# Side-chain swaps in a nanobody against a DUF2442 domain-containing protein

The target, a DUF2442 domain-containing protein from Acidobacteriota: MIKIIEARALSPYRLYVKFSDGEEGEIDLSALAGQGVFAAWNDPEFFKRVHISSTGRSLEWGNLIDLCADSLYMSLTGQSPQELFPKLAHEGMRA

The starting nanobody, numbered sequentially along the chain: QVQLVQSGGGLVQAGGSLRLSCAASVRFTSLFLMGWYRQAPGKQRELVADITYRGITNYADSGKGRFTISRDNAKNTVYLQMNRLKPEDTAVYYCHALLVSVGATEAWGQGTQVTVSS

In silico complex, binder last:
Amino acid sequence: MIKIIEARALSPYRLYVKFSDGEEGEIDLSALAGQGVFAAWNDPEFFKRVHISSTGRSLEWGNLIDLCADSLYMSLTGQSPQELFPKLAHEGMRA
Amino acid sequence: QVQLVQSGGGLVQAGGSLRLSCAASVRFTSLFLMGWYRQAPGKQRELVADITYRGITNYADSGKGRFTISRDNAKNTVYLQMNRLKPEDTAVYYCHALLVSVGATEAWGQGTQVTVSS
């Protein structure tokens, strides 16, 4: 199970992240801004206060926003859910 | 492509309840956000509720206190429980997911009609 081992805000709404498997780079989250719970990022200082959860399985902004490591990993690597979880795409979900 | 398959909906009398379900073809953890929108005739599609991976919820005022969004990560399914339904809740309800790979990607369910009669 991959984990986030480094994360920091570069600018609203860009992040640097590094994963436990060595994948690292920049992720642009601007498409999420203003949508649903992500409206909290309308304050750019709030966006800067990102931190890694105690399990390394998510990034968190206070108690208002969280992003799962799997979704961030796919954003970084460009892999589709079907490429990362091929059995899921054909036979349903697995935990 | 992410596929969202909706179930539930239908015709109900005012004051009644319905539960909508939406199953994703991918792990829920591969999605940034899931939620529900609705569109009544002649109106713009509007947010009803959404929920994050860890269960943080956000509700539009129109359903606050009456609607509950929840999720089951083992089934990659999100639910919308709608109680004390009113005729003004009549709309097509759409499941929505945000997935970001290299850029922004949205997935929408097929839509389900909810009709609340007086």
């Amino acid at each position: 199970m991959i984990k986030i081992i480094e994360a920091r805000a570069l600018s609203p709404y860009r992040l640097y992240v590094k994963f436990s498997d060595g994948e690292e780079g920049e992720i642009d989250l601007s498409a999420l801004a203003g949508q649903g719970v992500f409206a909290a990022w309308n304050d750019p200082e709030f966006f800067k206060r990102v931190h890694i959860s105690s399990t390394g399985r998510s990034l968190e902004w206070g108690n208002l926003i969280d992003l799962c490591a799997d979704s961030l990993y796919m954003s970084l690597t460009g892999q589709s859910p079907q490429e990362l979880f091929p059995k899921l795409a054909h036979e349903g979900m697995r935990a | 492509q992410v596929q969202l398959v909706q179930s539930g909906g239908g015709l109900v009398q005012a004051g009644g309840s319905l539960r909508l379900s939406c199953a994703a073809s991918v792990r829920f953890t591969s999605l940034f956000l899931m939620g529900w929108y609705r569109q009544a005739p002649g109106k713009q599609r509007e947010l009803v509720a959404d929920i994050t991976y860890r269960g943080i919820t956000n509700y539009a005022d129109s359903g606050k206190g009456r609607f509950t969004i929840s999720r089951d990560n083992a089934k990659n399914t999100v639910y919308l429980q709608m109680n004390r339904l009113k005729p003004e809740d009549t709309a097509v309800y759409y499941c929505h997911a945000l997935l970001v790979s290299v850029g922004a990607t949205e997935a929408w369910g097929q839509g389900t009609q909810v009709t609340v009669s007086s």

Every structure and outcome here was a computed prediction, and none was confirmed by experiment.

## L33I

The starting design served as the first template. Its L33, in CDR1, packed against V37 and F38 on a target helix. Predicted binding strength for L33I was far below the template's, and the variant had no reliable pose. Isoleucine is about as hydrophobic as leucine but branches closer to the backbone, so the problem was probably shape.

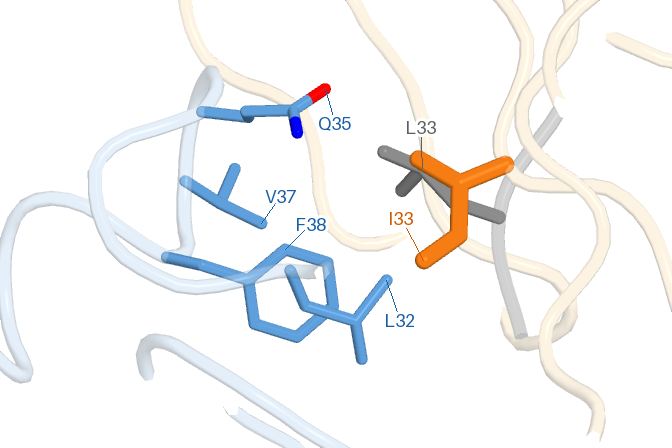
L33I with target residues L32, Q35, V37 and F38, showing the old side chain in gray, the new one in orange and the target's residues in blue. In every panel, a dashed line is a polar contact in that particular model; the text goes by what most predictions agree on, which may be fewer bonds.

## S101G

S101, in CDR3, hydrogen-bonded through its backbone to target S75. Upon the swap to glycine, the complex was predicted to form much less readily, and its geometry was uncertain. Glycine can make the same backbone bond, so the contacts did not explain this. Extra flexibility in the loop was one possible cause.

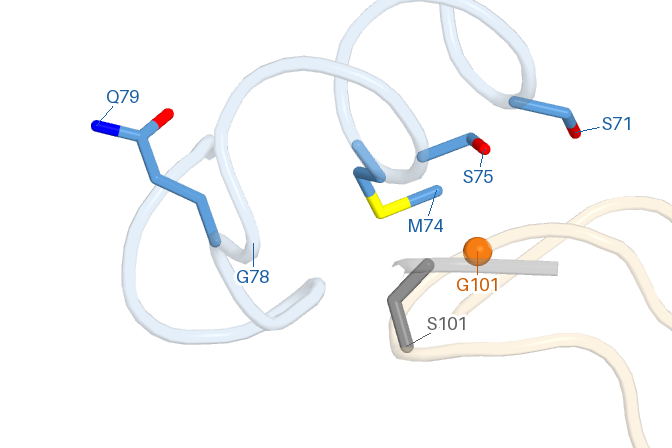
S101G near target residues S71, M74 and S75.

## L98R

L98, also in CDR3, rested on target L32, Q35 and F38. With arginine in its place, modelled binding was far weaker than for the template, and no convincing arrangement emerged. A long, charged side chain was likely hard to accommodate against this largely nonpolar patch, where it would shed water without gaining an acidic partner.

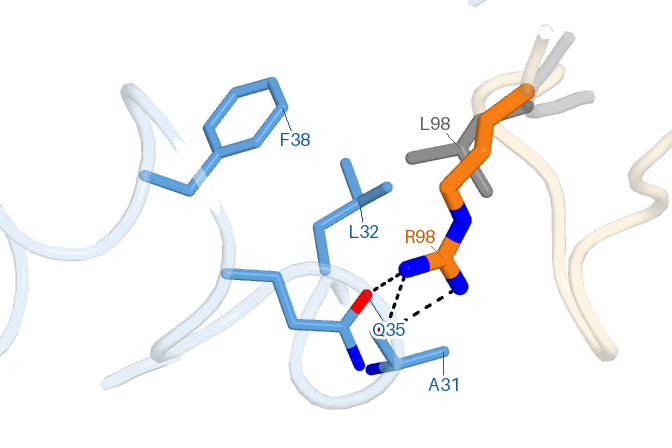
L98R beside target residues A31, L32, Q35 and F38.

## L33P

This swap returned to the CDR1 leucine lying against target V37 and F38. Proline was predicted to make the nanobody a much poorer binder, and the variant could not be placed with confidence. Proline has a shorter reach and restricts the backbone. Together with L33I, this suggested that the position needed leucine's particular shape as well as its hydrophobicity.

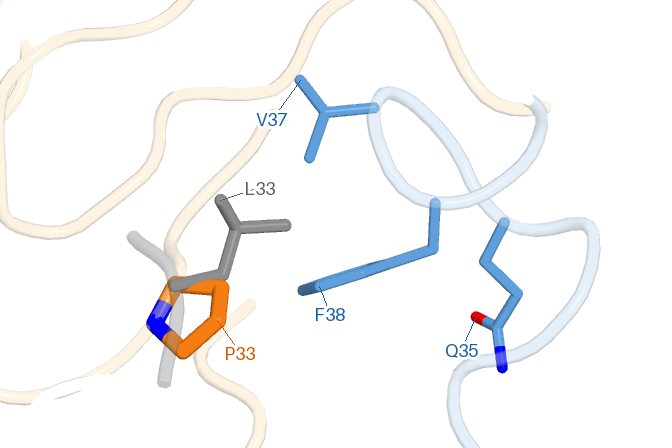
L33P with target residues Q35, V37 and F38.

## F32I

The binder's F32, in CDR1, sat among target L29, L32, L67, S71 and L72. Expected affinity for F32I was far lower than the template's, with no dependable model of the complex. The aromatic ring had filled a leucine-rich pocket, and the smaller, branched isoleucine probably could not reach all of its walls.

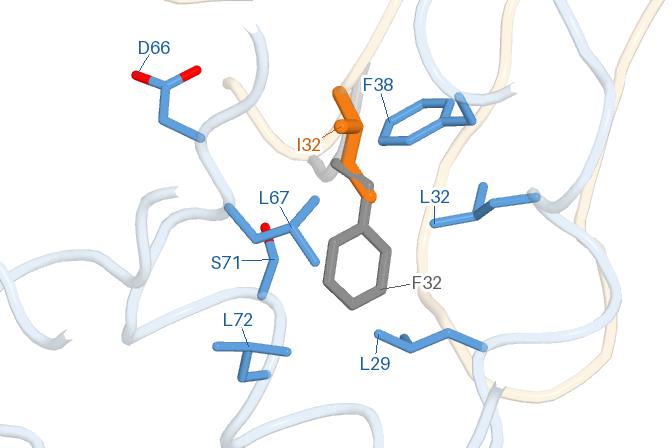
F32I among target residues L29, L32, L67, S71 and L72.

## T29K

The binder's T29, in CDR1, packed on target C68 and D70, hydrogen-bonded to D70, and made a backbone-to-backbone hydrogen bond with S71. The predicted interface for T29K was much worse than the template's, and the pose was unresolved. Lysine might seem a natural partner for D70, but its length may have been awkward here, and the target's positively charged R57 was also nearby.

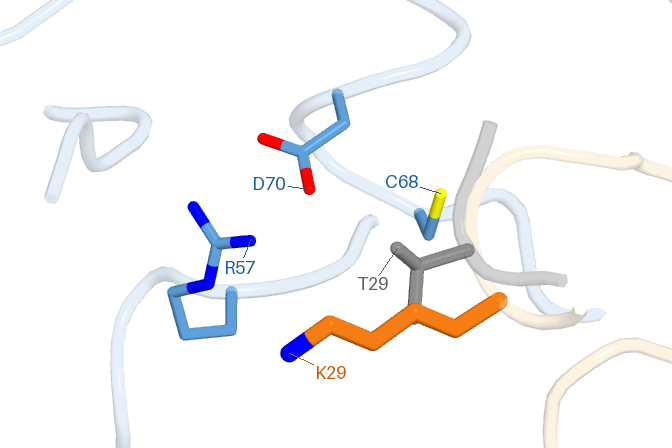
T29K near target residues R57, C68 and D70.

## V100I

V100, in CDR3, packed against target L32. Computed binding strength for V100I fell far below that of the template, and no trustworthy pose was found. Isoleucine adds only one carbon, so the known contact hardly accounted for a loss this large. The extra reach may have pointed into a spot with little room.

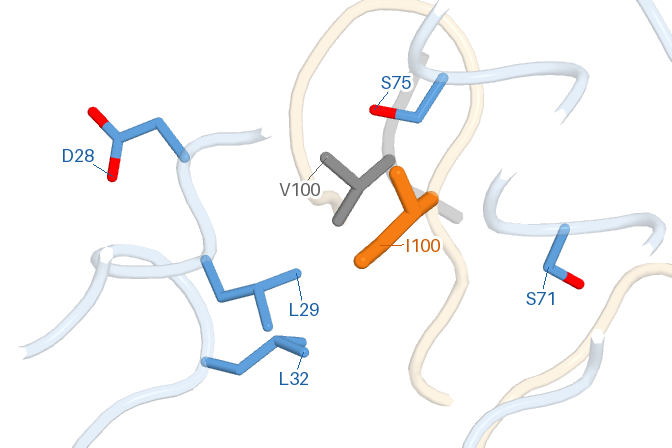
V100I with target residues L29, L32, S71 and S75.

## R27L

R27, in CDR1, lay against F85 in a target loop. After the swap to leucine, the complex was expected to form far less readily, and its arrangement was unclear. Leucine can pack on an aromatic ring too, so that contact offered no clear explanation. Arginine's charge or its influence on the CDR1 conformation may have mattered.

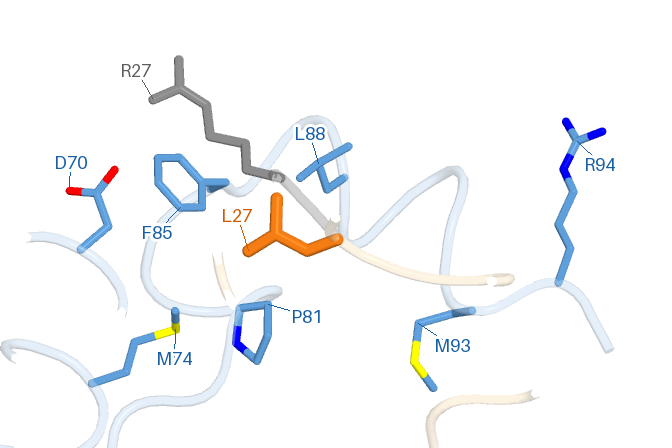
R27L near target residues D70, M74, P81 and F85.

## H96Q

H96, at the base of CDR3, only grazed Q35 in a target loop. With glutamine there, predicted binding was far stronger than for the template. Q96 hydrogen-bonded to target Q35, while the binder's I56 lost its packing on target I65. A flexible amide can both donate and accept hydrogen bonds, and it probably met Q35 at an angle the histidine ring could not. H96Q was carried forward as the new template.

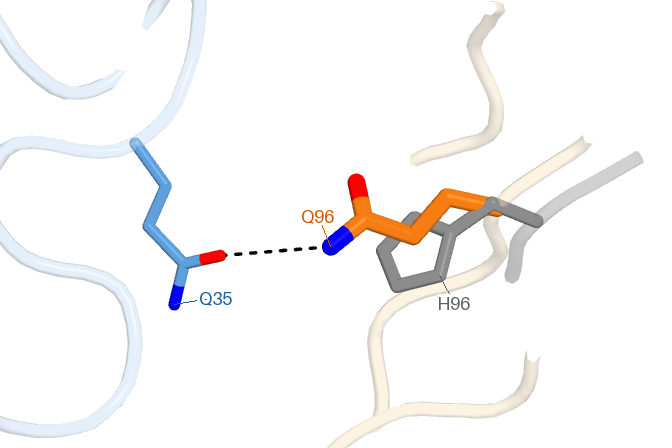
H96Q and target residue Q35.

## R54M

R54, in CDR2, packed on the target's strand residues E60 and D66, formed a salt bridge with E60, and hydrogen-bonded through its backbone to D66. Methionine left the nanobody far less potent in the prediction than the H96Q template, without a well-defined pose. It kept a long, flexible chain but removed the charge, which pointed to the salt bridge as the likely loss.

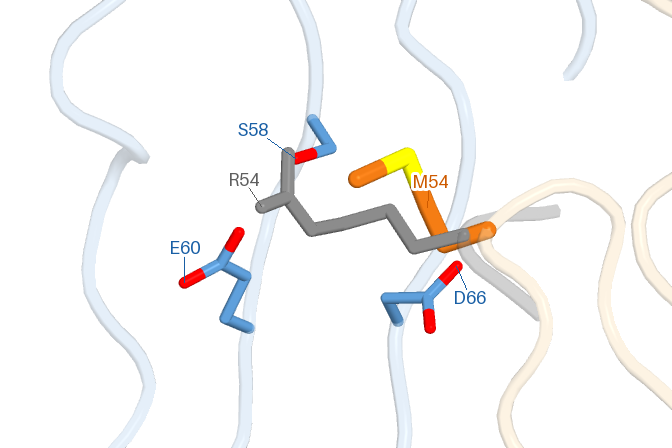
R54M laid onto the template's pose, with target residues S58, E60 and D66.

## R54Y

Here the same arginine, paired with target E60 and lying along D66, became tyrosine. Modelled affinity was far lower than the template's, and the binder's placement was again doubtful. Tyrosine can donate a hydrogen bond but cannot offset an acid's charge. Two quite different neutral replacements had now fared alike, supporting a need for positive charge at this position.

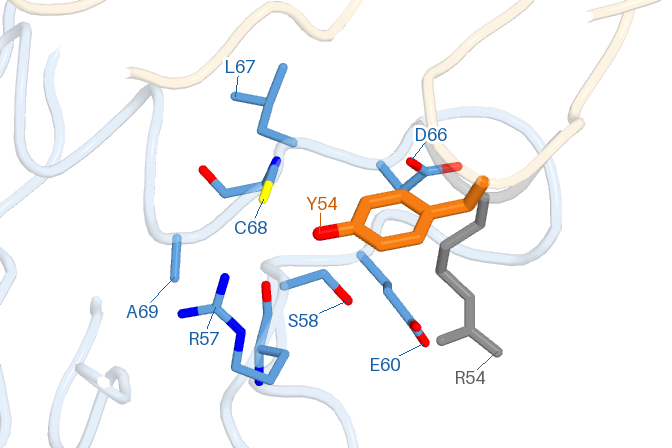
R54Y laid onto the template's pose, with target residues R57, S58, E60 and D66.

## T29R

This swap put arginine in place of the CDR1 threonine that touched target C68 and hydrogen-bonded to D70 and S71. The computed interface was much worse than the template's.

R29 formed a salt bridge with target D70, packed on C68, D70 and F85, and kept backbone hydrogen bonding to S71. However, it also came close to target R57, and the binder's R27 lost its contact with F85. Repulsion and crowding plausibly outweighed the salt bridge, which would fit the lysine result too.

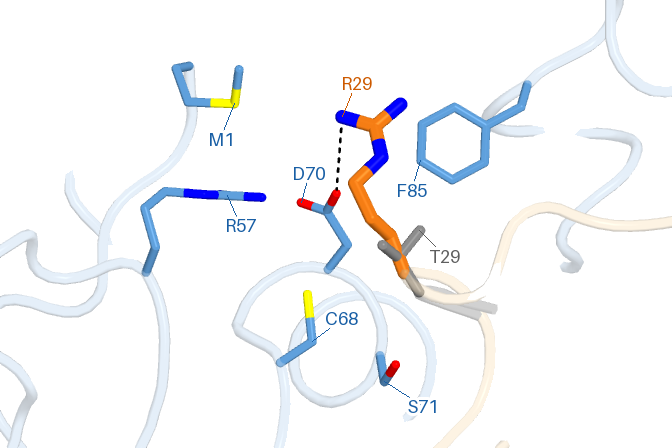
T29R with target residues R57, C68, D70, S71 and F85.

## D50V

D50, in CDR2, packed on target G36 and hydrogen-bonded to the backbone of V37. Predicted binding strength for D50V was far under the template's, and the complex had no credible pose. Valine's side chain cannot accept a hydrogen bond, so the swap probably left a target backbone group without a partner.

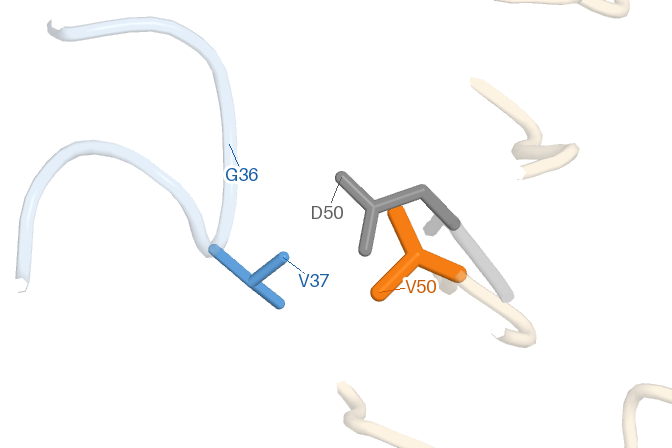
D50V beside target residues G36 and V37.

## V100P

In the H96Q template, V100 of CDR3 made only a glancing contact with target S75. Upon the swap to proline, the complex was predicted to form far more readily. P100 packed against S71, M74 and S75 on a target helix. Its compact ring likely fitted where the longer isoleucine had not, and it may also have held the loop in a suitable shape. The template now carried both H96Q and V100P.

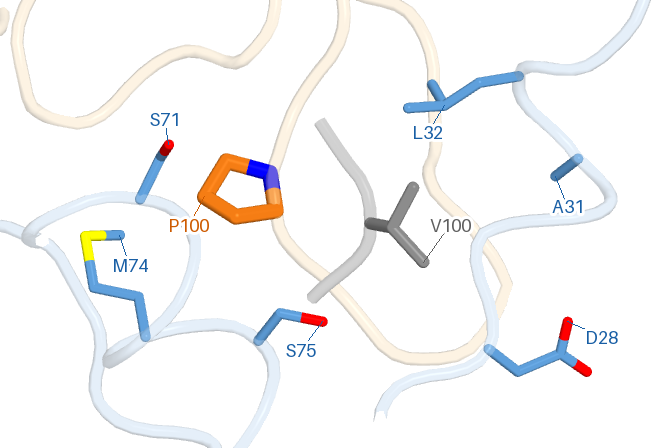
V100P with target residues L32, S71, M74 and S75.

## T29G

Glycine removed the T29 side chain, which packed on target C68 and D70 and hydrogen-bonded to D70. With G29 in place, expected binding was about the same as for the template.

The backbone-to-backbone bond with target S71 survived. Elsewhere, the binder's I56 regained target I65, while its R27 and Y53 lost their packing on target F85 and S58, respectively. The threonine's side-chain contacts therefore seemed dispensable, and the trouble with lysine and arginine more likely came from the bulk or charge they added. The template kept T29.

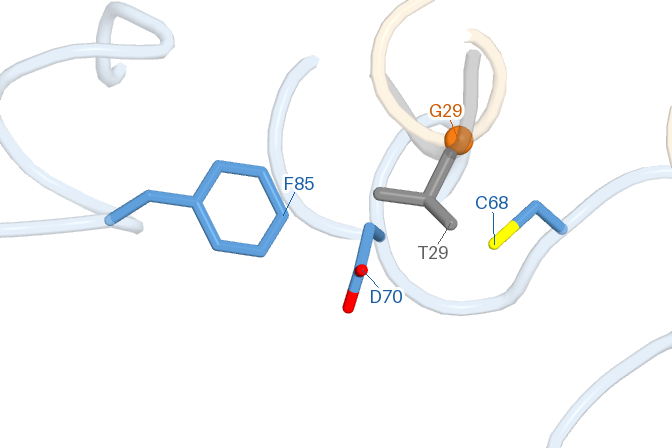
T29G near target residues C68, D70 and F85.

## L98T

The CDR3 leucine resting on target L32, Q35 and F38 was swapped for threonine. This left the nanobody's predicted potency essentially level with the template's. T98 just brushed target L32, while the binder's I56 and N58 picked up packing on target I65 and G36, respectively. Either those gains compensated or the leucine's packing had been worth little. In both cases, the site seemed to tolerate a small neutral residue much better than a long charged one. The template kept L98.

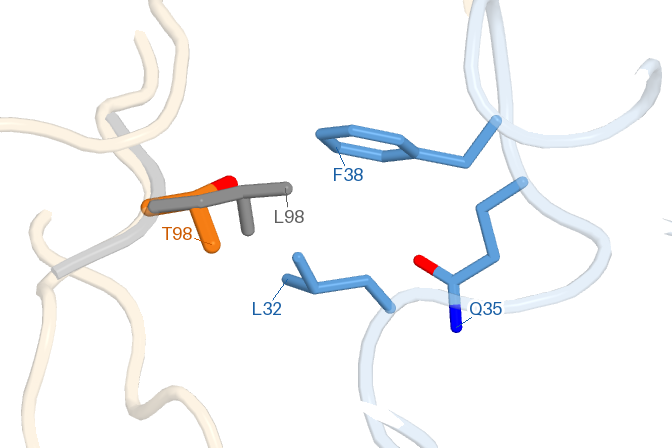
L98T with target residues L32, Q35 and F38.

## I56R

I56, in CDR2, packed against target N63 and L64. Predicted affinity for I56R was higher than the template's, a clear gain though smaller than those from H96Q and V100P.

R56 kept that packing, formed salt bridges with target E60 and D66, and hydrogen-bonded to the backbone of N63. The binder's R54 stopped packing on E60 but held its salt bridge, and its T105 gained contact with target A31. Arginine probably suited the site because its stem could stand in for isoleucine while its charged tip reached both acids. The swap was kept.

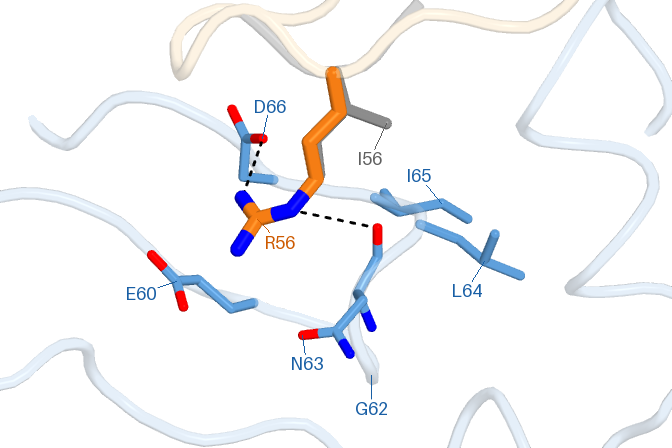
I56R with target residues E60, N63, L64 and D66.

## The resulting design

The best design overall combined H96Q, V100P and I56R. It had a confidently modelled interface and was predicted to bind far better than the starting nanobody.

Its sequence: QVQLVQSGGGLVQAGGSLRLSCAASVRFTSLFLMGWYRQAPGKQRELVADITYRGRTNYADSGKGRFTISRDNAKNTVYLQMNRLKPEDTAVYYCQALLPSVGATEAWGQGTQVTVSS

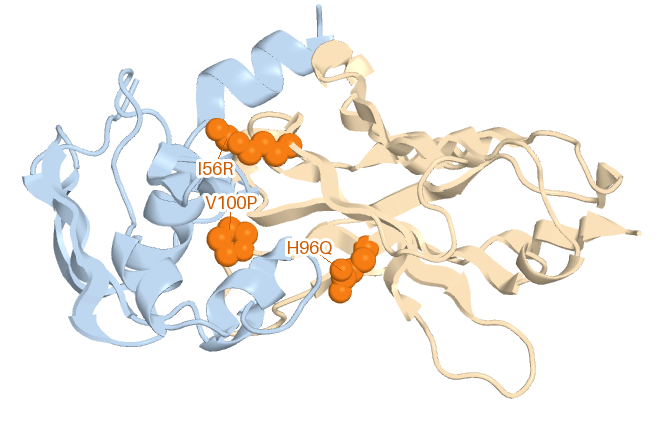
The whole final complex, with the target in pale blue, the binder in pale orange and the side chains changed by I56R, H96Q and V100P as orange spheres.

## What this target wanted from a binder

The predictions favored a close hydrophobic fit in CDR1, with the binder's F32 in the target's leucine-rich pocket and its L33 against target V37 and F38. Even isoleucine was a poor substitute at either position.

In CDR2 they favored arginines at 54 and 56, facing the target's acidic E60 and D66, along with D50 to accept a hydrogen bond from the target's V37 backbone. The binder's T52 and Y53 also hydrogen-bonded to D66, but neither was varied.

In CDR3 they favored glutamine at 96 to pair with target Q35, and proline at 100 against the helix carrying target S71, M74 and S75. Binder position 98 accepted leucine or threonine, and position 29 accepted threonine or glycine, both of which kept the backbone bond to target S71.

The modelled results argued against long, positive side chains at binder positions 29 and 98, neutral replacements for R54, a nonpolar residue at 50, proline at 33 and isoleucine at 100. They also favored leaving R27 and S101 alone, although the contacts did not show why. Added positive charge helped where it met the target's two acids, but was disfavored at D70, where the target's own R57 lay close by.